The starting design is an 86-residue minibinder of two helices, with no well-defined position on its target, the natural killer cell antigen CD94 of the American bullfrog, Aquarana catesbeiana. All structures and outcomes here come from computation, and however plausible, none has been checked by measurement.

Target sequence: MDDWVLYRGKCYHFSDQSATWNNSQNFCESHNSSLAIIDNEKEMNFFNLLKSNYWIGLSRTQDDSGWVWTNGTLHSETIFNIVRQKLNRGEAEHVYQNDKGFKSDSGRYKKKWICSKRFSNHSP

Starting binder sequence: SESERFWRALRRSRRTLLEGLAMLRERLRELKRERREARRDGSRGGRRRARELRRKVPMLKEAIREMAAEDMALMRRKVREFRARQ

Predicted structure:
């Protein structure tokens, strides 16, 4: 995998393939990255220019939990709202993003994904 | 040698970033084509999409320009830092 985009100190990979949320995260981890964590407005606006549905690194596993990023931090809906889809009882909700915003879905469905990692001076 | 490893790693990093920029430039070409087709559609939906893309195309162009400049600046900084260690 050779096509990374540097933007504001992070590298991003936009997949050409589709996978479940878990397989997408495993792919990102195998490339020293994770599913994308969006923590600022400029990243959010940039990704909203892209048409395809992309898994990002945000999930909700229980009704009384908040939305949690893959690095363990909580998402504030003051930054962006998530349009929830009703899922089976006990099923985790995973967030995807497109040019319409952010929505939840079952992680078993296949979507493209975005990996992100910090750009390192020591990386090949 | 350390120098050979540095320059090899730098070339590989630059190649990867240039390939990412090429992908975004292709996406820009796709958006421009989509805007042209939406304008030809003539329907209310086509006109709405064309207006949306009129805004989005310049935004993507600016993002690509910013990324290309950031890529160049990063490569220059890496070389400066390596030379300072010599």
């Amino acid at each position: 995998m050779d096509d990374w985009v540097l933007y504001r100190g992070k590298c991003y990979h936009f997949s050409d393939q589709s996978a479940t949320w878990n397989n997408s995260q495993n792919f990102c981890e195998s490339h020293n990255s994770s599913l994308a964590i969006i923590d600022n407005e400029k990243e959010m606006n940039f990704f909203n220019l892209l048409k395809s549905n992309y898994w990002i690194g945000l999930s909700r596993t229980q009704d009384d939990s908040g939305w949690v990023w893959t690095n363990g931090t909580l998402h504030s809906e003051t930054i962006f709202n998530i349009v929830r889809q009703k899922l089976n009882r006990g099923e985790a909700e995973h967030v995807y993003q497109n040019d319409k915003g952010f929505k939840s879905d079952s992680g078993r469905y296949k979507k493209k994904w975005i990996c992100s990692k910090r750009f390192s001076n020591h990386s090949p | 040698s350390e120098s050979e490893r540095f320059w090899r790693a730098l070339r590989r990093s630059r190649r990867t970033l240039l390939e990412g920029l090429a992908m975004l430039r292709e996406r820009l070409r796709e958006l421009k084509r989509e805007r042209r087709e939406a304008r030809r559609d003539g329907s209310r939906g086509g006109r709405r999409r064309a207006r949306e893309l009129r805004r989005k195309v310049p935004m993507l162009k600016e993002a690509i320009r910013e990324m290309a400049a950031e890529d160049m600046a990063l490569m220059r900084r890496k070389v400066r830092e390596f030379r300072a260690r010599q």

Each variant is made by substituting binder residues in the reference, meaning the best design so far, and is compared with it.

The first variant changes Ser13 to Arg and Thr16 to Val in helix 1, and Lys78 to Leu in helix 2. None of the old residues has assignable contacts. Carrying these substitutions, the binder is predicted to attach more firmly, and it becomes the reference. It now has a defined position: Arg13 hydrogen-bonds to the backbone of target Asp2, Val16 rests against target Asp3 and Trp4, and Leu78 makes no lasting contact. A positive charge and a small hydrophobic group plausibly suit this acidic and aromatic stretch, though no substitution is tested alone.

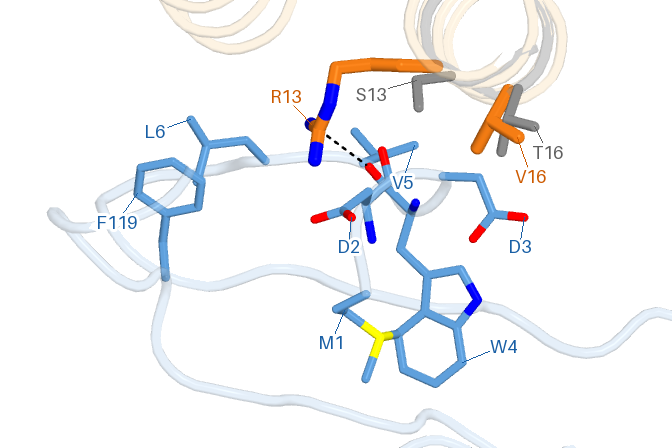
Thr16 to Val and Ser13 to Arg near target Asp2, Asp3 and Trp4, with the old binder laid onto the new pose (old side chains gray, new ones orange, target residues blue). Only one of the repeated predictions is pictured each time, with dashes for its possible hydrogen bonds; some don't hold up in repeat predictions, and the text doesn't count them.

Glu66 to Ile and Arg77 to Ile come together in helix 2. Glu66 hydrogen-bonds to target Tyr7 and forms a salt bridge with target Arg8, while Arg77 only grazes target Asn121. This variant's modelled affinity is far lower than that of the reference. The binder no longer settles in one place, probably because isoleucine can supply neither of the glutamate's polar interactions, although the loss of Arg77 may contribute.

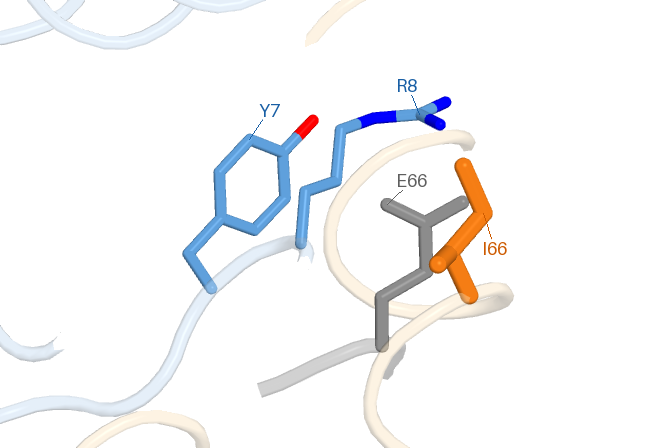
Glu66 to Ile beside target Tyr7 and Arg8.

The next variant takes Leu17 to Tyr in helix 1 and Leu74 to Ile in helix 2. Leu17 brushes target Val5, and Leu74 lies against target Phe119. The predicted effect on binding, judged against the reference, is a reduction. No reliable placement remains. Tyrosine may be too bulky at 17, or isoleucine, which branches closer to the backbone than leucine, may meet the phenylalanine ring less well.

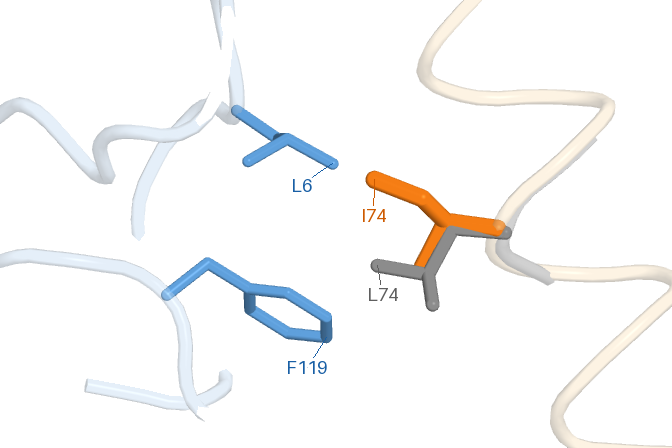
Leu74 to Ile near target Leu6 and Phe119, with the variant laid onto the earlier design's pose.

Ala63 to Thr is paired with Glu81 to Leu, both in helix 2. Ala63 sits against target Phe46, and Glu81 just reaches target Ser123. One would expect this variant to bind more weakly than the reference. Its position becomes uncertain, perhaps because threonine brings a branch and a hydroxyl to a place where a lone methyl group met an aromatic ring.

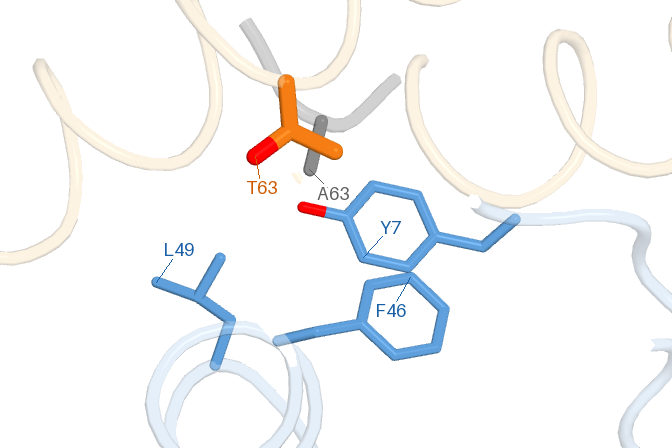
Ala63 to Thr among target Tyr7, Phe46 and Leu49.

Another variant combines Leu17 to Glu, at the light contact with target Val5, and Ala63 to Ile, opposite target Phe46. The computed effect on binding is negative, and the binder has no clear resting place. Isoleucine is nonpolar, so any difficulty at 63 would more likely be one of size. A charge placed beside the target's valine could also be costly.

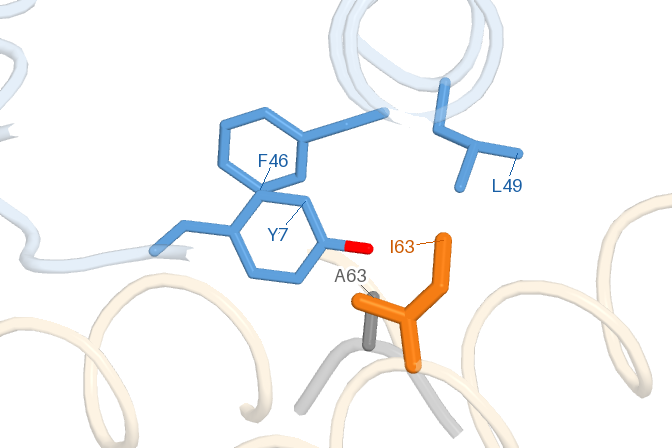
Ala63 to Ile with target Tyr7, Phe46 and Leu49.

In helix 1, Leu17 to Ala accompanies Arg27 to Lys. Leu17 skims target Val5. Arg27 hydrogen-bonds to the backbone of target Leu49, forms a salt bridge with target Asp99, and lies along target Lys51 despite their like charges. With these substitutions, the binder is predicted to attach less firmly. Its contacts can no longer be assigned. Lysine keeps the charge but lacks arginine's broad guanidinium group, which may be needed to engage several partners at once.

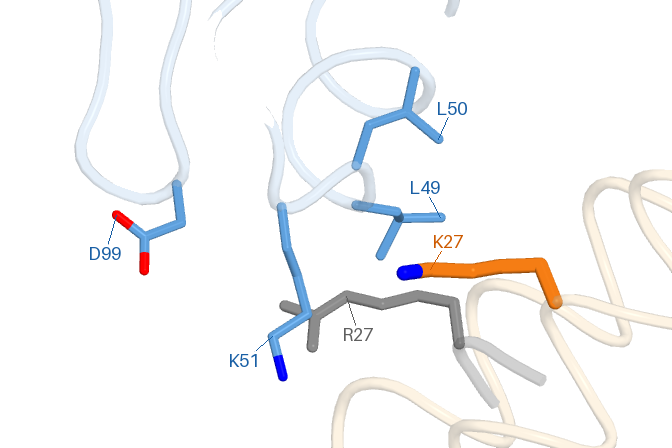
Arg27 to Lys near target Leu49, Lys51 and Asp99.

Arg13 to Tyr, Ala63 to Val and Leu78 to Glu are made together. Arg13 bonds to the backbone of target Asp2, Ala63 meets target Phe46, and Leu78 has no regular partner. The variant's predicted affinity appears far lower than the reference's, and no dependable arrangement emerges. Removing a positive charge from an acidic stretch and crowding position 63 are both plausible causes.

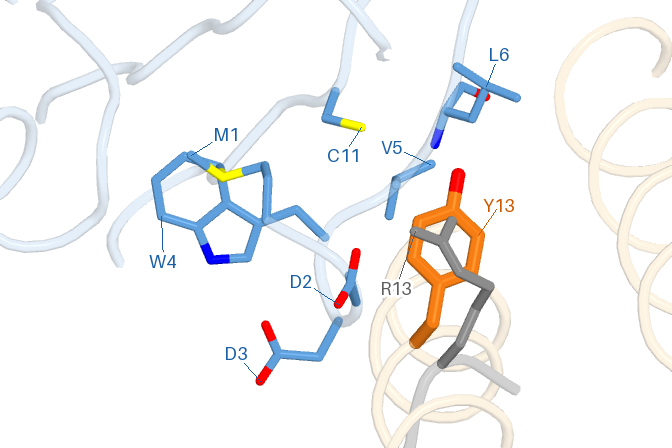
Arg13 to Tyr near target Asp2, Asp3 and Trp4, with the variant laid onto the earlier design's pose.

The next substitutions are Leu17 to Ile, at the edge of target Val5, and Arg85 to Lys, near the end of helix 2 and without a steady contact. Judged against the reference, the modelled effect on binding is about neutral, so neither is kept. Ile17 grazes the same valine and Lys85 stays free. Binder Val16 loses its contact with target Trp4, and binder Glu70 its bond to the backbone of target Gly9, apparently at little cost.

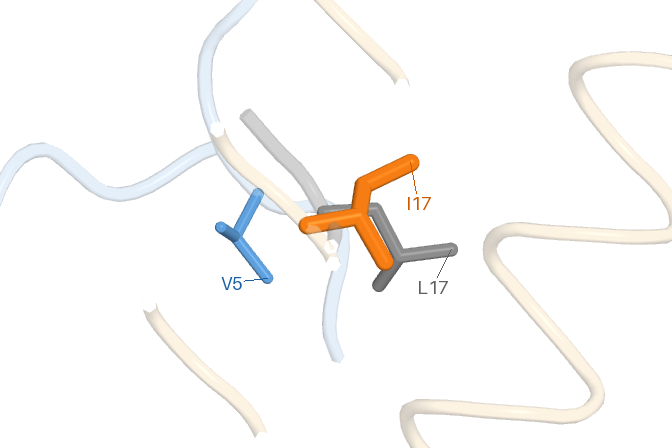
Leu17 to Ile beside target Val5.

Ala63 to Met, facing target Phe46, is combined with Leu78 to Gly, which replaces a residue with no stable target contact. One would expect weaker binding than with the reference. Met63 reaches target Asn45, Phe46 and Leu49, but the binder shifts. Its Arg13 gains contact with target Phe119, and its Val16 and Leu17 with target Leu6. Meanwhile its Val16 leaves target Asp3, its Met67 leaves target Val5, and its Arg27 loses the salt bridge to target Asp99. The longer side chain seems to fit only by displacing the binder, and glycine may also weaken helix 2.

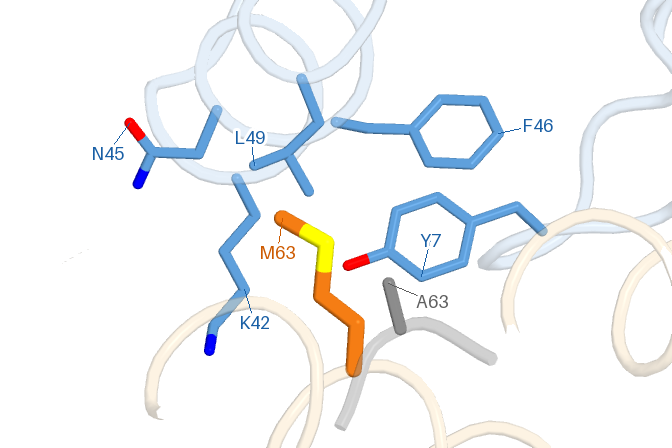
Ala63 to Met among target Asn45, Phe46 and Leu49.

Ala63 to Arg comes with Arg85 to Tyr. Of the old residues, only Ala63 consistently touches the target, at Phe46. The predicted effect on binding is strongly negative. The binder loses its defined position, as might happen when a long, charged side chain is forced into a close hydrophobic contact.

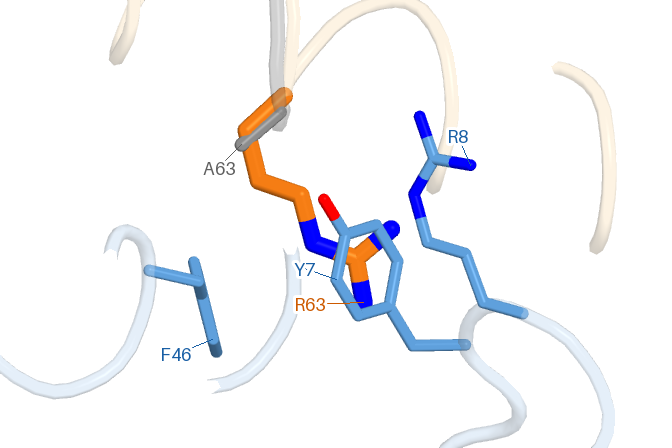
Ala63 to Arg near target Tyr7, Arg8 and Phe46, with the variant laid onto the earlier design's pose.

Arg12 to Tyr and Met23 to Leu in helix 1 join Ala63 to His. The old residues lie against target Asp3, Phe14 and Phe46, respectively. Carrying all three substitutions, the binder is expected to attach far less firmly. It cannot be placed reliably. The result fits a shortage of room at 63, but the changes in helix 1 also affect interface residues and could share the blame.

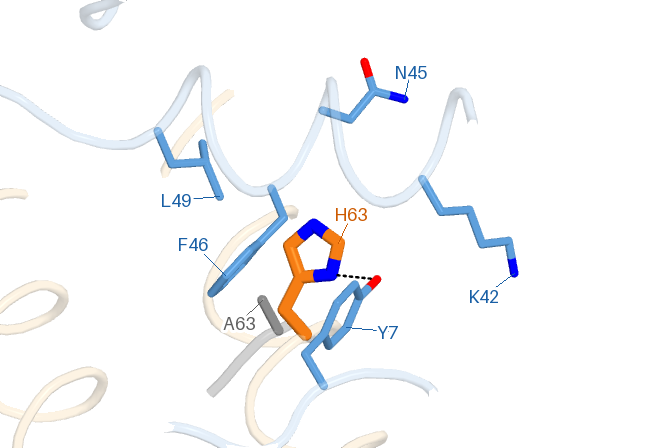
Ala63 to His with target Tyr7, Asn45, Phe46 and Leu49.

Another variant changes Arg27 to Tyr and, in helix 2, Leu60 to Arg and Glu66 to Ala. Arg27 engages target Leu49, Lys51 and Asp99, Leu60 also leans on that leucine, and Glu66 holds target Tyr7 and Arg8. Its computed affinity is far lower than that of the reference, and no settled complex forms. It probably suffers from giving up salt bridges on both helices while putting a charge into a leucine-to-leucine contact.

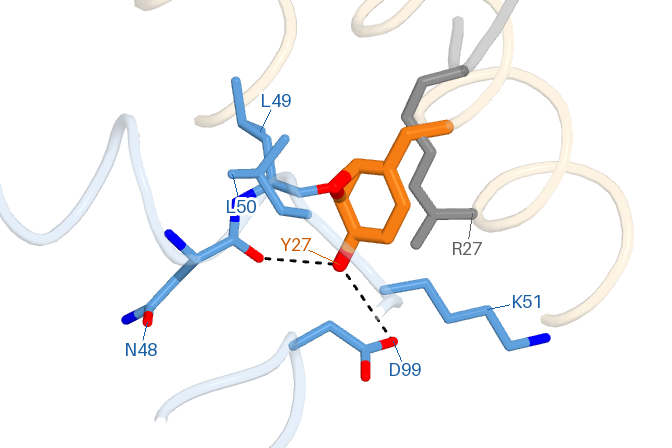
Arg27 to Tyr near target Leu49, Lys51 and Asp99.

Arg35 to His in helix 1 is paired with Asp71 to Asn in helix 2. Arg35 has no persistent contact, while Asp71 rests on target Leu6 and hydrogen-bonds to its backbone. The predicted effect on binding is a large improvement, and this variant becomes the reference. His35 is also free, and Asn71 touches just what aspartate did, so the contacts do not explain the gain. One possibility is that a neutral amide is easier to bury against the backbone than a carboxylate, but a role for His35 cannot be excluded.

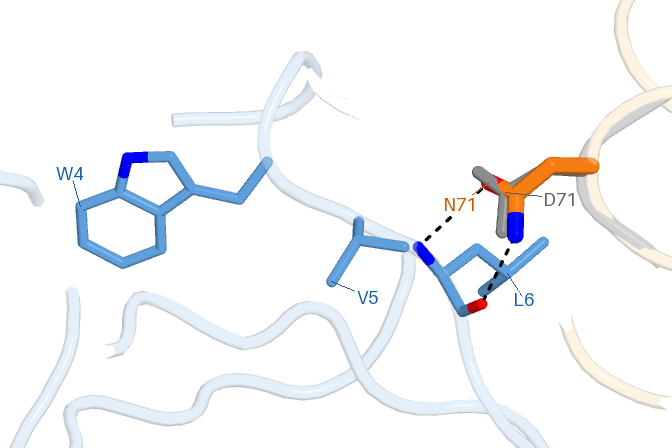
Asp71 to Asn beside target Trp4, Val5 and Leu6.

On this reference, Arg13 goes to Tyr and Glu70, in helix 2, to Ser. Arg13 bonds to the backbone of target Asp2. Glu70 lies across target Leu6 and Tyr7 and hydrogen-bonds to the backbone of target Arg8 and Gly9. One would expect this variant to bind much more weakly. Its placement is unresolved. Serine is probably too short to reach that backbone, and tyrosine at 13 again removes a charge from beside the target's aspartates.

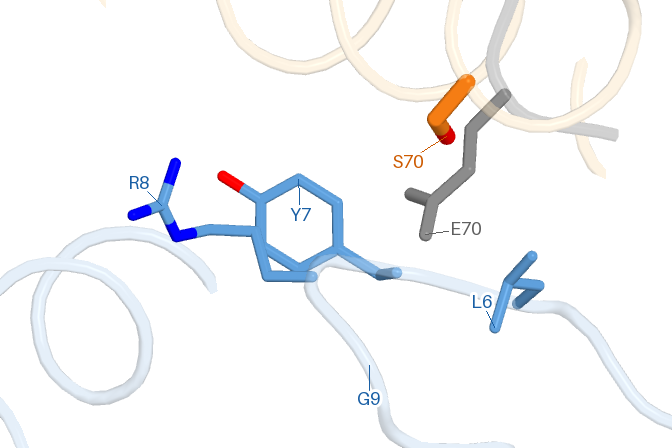
Glu70 to Ser near target Leu6, Tyr7, Arg8 and Gly9.

Arg12 to Lys and Glu30 to Ile both fall in helix 1. Arg12 lies against target Asp3 in a salt bridge, and Glu30 lightly touches target Lys51. The modelled effect on binding is negative. Lys12 preserves the arginine's contacts, and binder Arg13 gains one with target Met1. Around target Lys51, however, Ile30 makes no steady contact, binder Glu34 loses a salt bridge, and the charge of binder Arg27 is no longer close. The loss of acidic partners for that lysine may matter more than the change at 12.

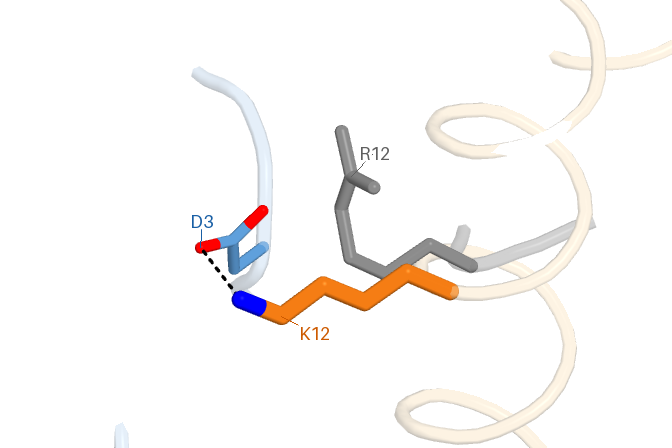
Arg12 to Lys beside target Asp3.

Arg12 to Gly is combined with Arg27 to Lys. The first arginine pairs with target Asp3, and the second engages target Leu49, Lys51 and Asp99. So substituted, the binder is predicted to attach far less firmly. Gly12 merely brushes target Asp2, while Lys27 rests on target Leu50 and Lys51 without the former hydrogen bond or salt bridge. Binder Ala63 gains contact with target Tyr7, but binder Lys56 loses its bond to the backbone of target Asp99. The likely cause is the loss of polar anchors at two separate points on helix 1.

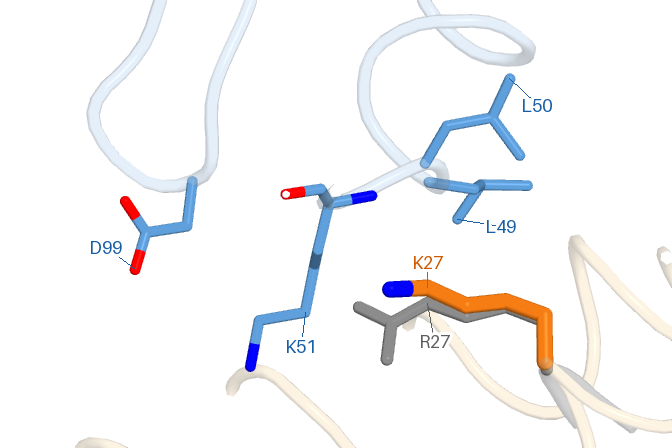
Arg27 to Lys with target Leu49, Leu50, Lys51 and Asp99.

Glu70 to Ile and Asn71 to Glu alter neighbors that both hydrogen-bond to the target's backbone, the first at Arg8 and Gly9 and the second at Leu6. The variant's predicted affinity seems far lower than the reference's. Ile70 only grazes target Arg8, and Glu71 touches target Leu6 without bonding to it. The binder shifts, so that its Arg12 leaves target Asp3 and its Val16 leaves target Trp4, while its Arg13 meets target Phe119 and its Glu52 nears the like charge of target Asp99. The backbone bonds probably help hold helix 2 in register.

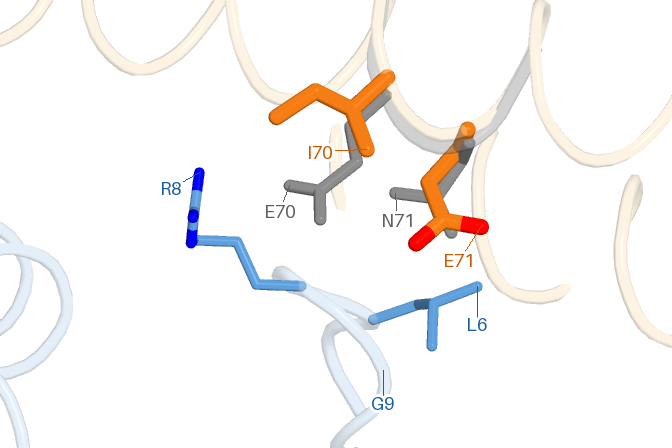
Glu70 to Ile and Asn71 to Glu near target Leu6, Arg8 and Gly9, with the old binder laid onto the new pose.

Gly20 to Val in helix 1 comes with Glu70 to Gln. Gly20 has no regular contact, whereas Glu70 runs along the target from Leu6 to Gly9. Judged against the reference, the computed effect on binding is a large improvement, and both substitutions are kept. Val20 nestles against target Val5 and Phe14, and Gln70 retains only the bond to the backbone of target Arg8. Binder Arg13 now lies on target Asp3 and bonds to the backbone of target Trp4. Binder Val16 loses target Trp4 and Val5, and binder Lys56 its bond to target Asp99. Valine plausibly fills a hydrophobic gap while glutamine keeps the reach of glutamate without its charge, but their contributions cannot be separated.

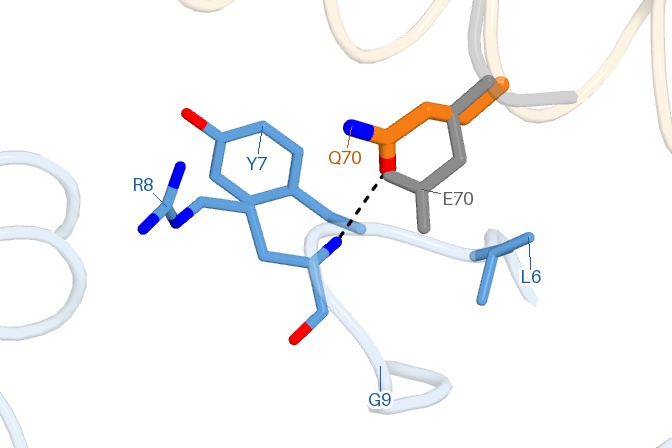
Glu70 to Gln near target Leu6, Tyr7, Arg8 and Gly9.

This variant is the best design overall and is predicted to bind far more tightly than the starting design. It carries Ser13 to Arg, Thr16 to Val, Gly20 to Val, Arg35 to His, Glu70 to Gln, Asp71 to Asn and Lys78 to Leu.

Final binder sequence: SESERFWRALRRRRRVLLEVLAMLRERLRELKREHREARRDGSRGGRRRARELRRKVPMLKEAIREMAAQNMALMRRLVREFRARQ

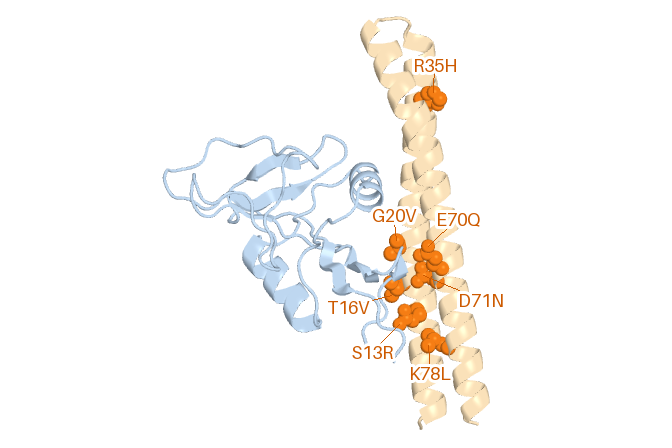
The final complex, with the target pale blue, the binder pale orange and the side chains that differ from the start as orange spheres.

For this target, the predictions favor a closely fitted hydrophobic center. On helix 1, binder Val20 meets target Val5 and Phe14, and binder Leu24 meets target Phe46. On helix 2, binder Lys56 and Leu60 cover target Leu49, Met59 lies on target Asn45, Ala63 on target Phe46, Met67 on target Val5 and Tyr7, and Leu74 on target Leu6 and Phe119.

Around that center they favor polar anchors: positive side chains at binder positions 12 and 13 for target Asp3, arginine at 27 for target Asp99 and the Leu49 backbone, glutamate at 66 for target Tyr7, and arginine at 77 for target Asn121. Neutral amides at 70 and 71 suit the target's backbone at Arg8 and Leu6.

The predictions disfavor anything larger than alanine at binder position 63, lysine or tyrosine at 27, glycine at 12, tyrosine at 13, departures from a leucine-like residue at 17, and short or nonpolar side chains at 66 and 70. Because every variant carries several substitutions, these preferences are inferences, firmest where the same pattern recurs.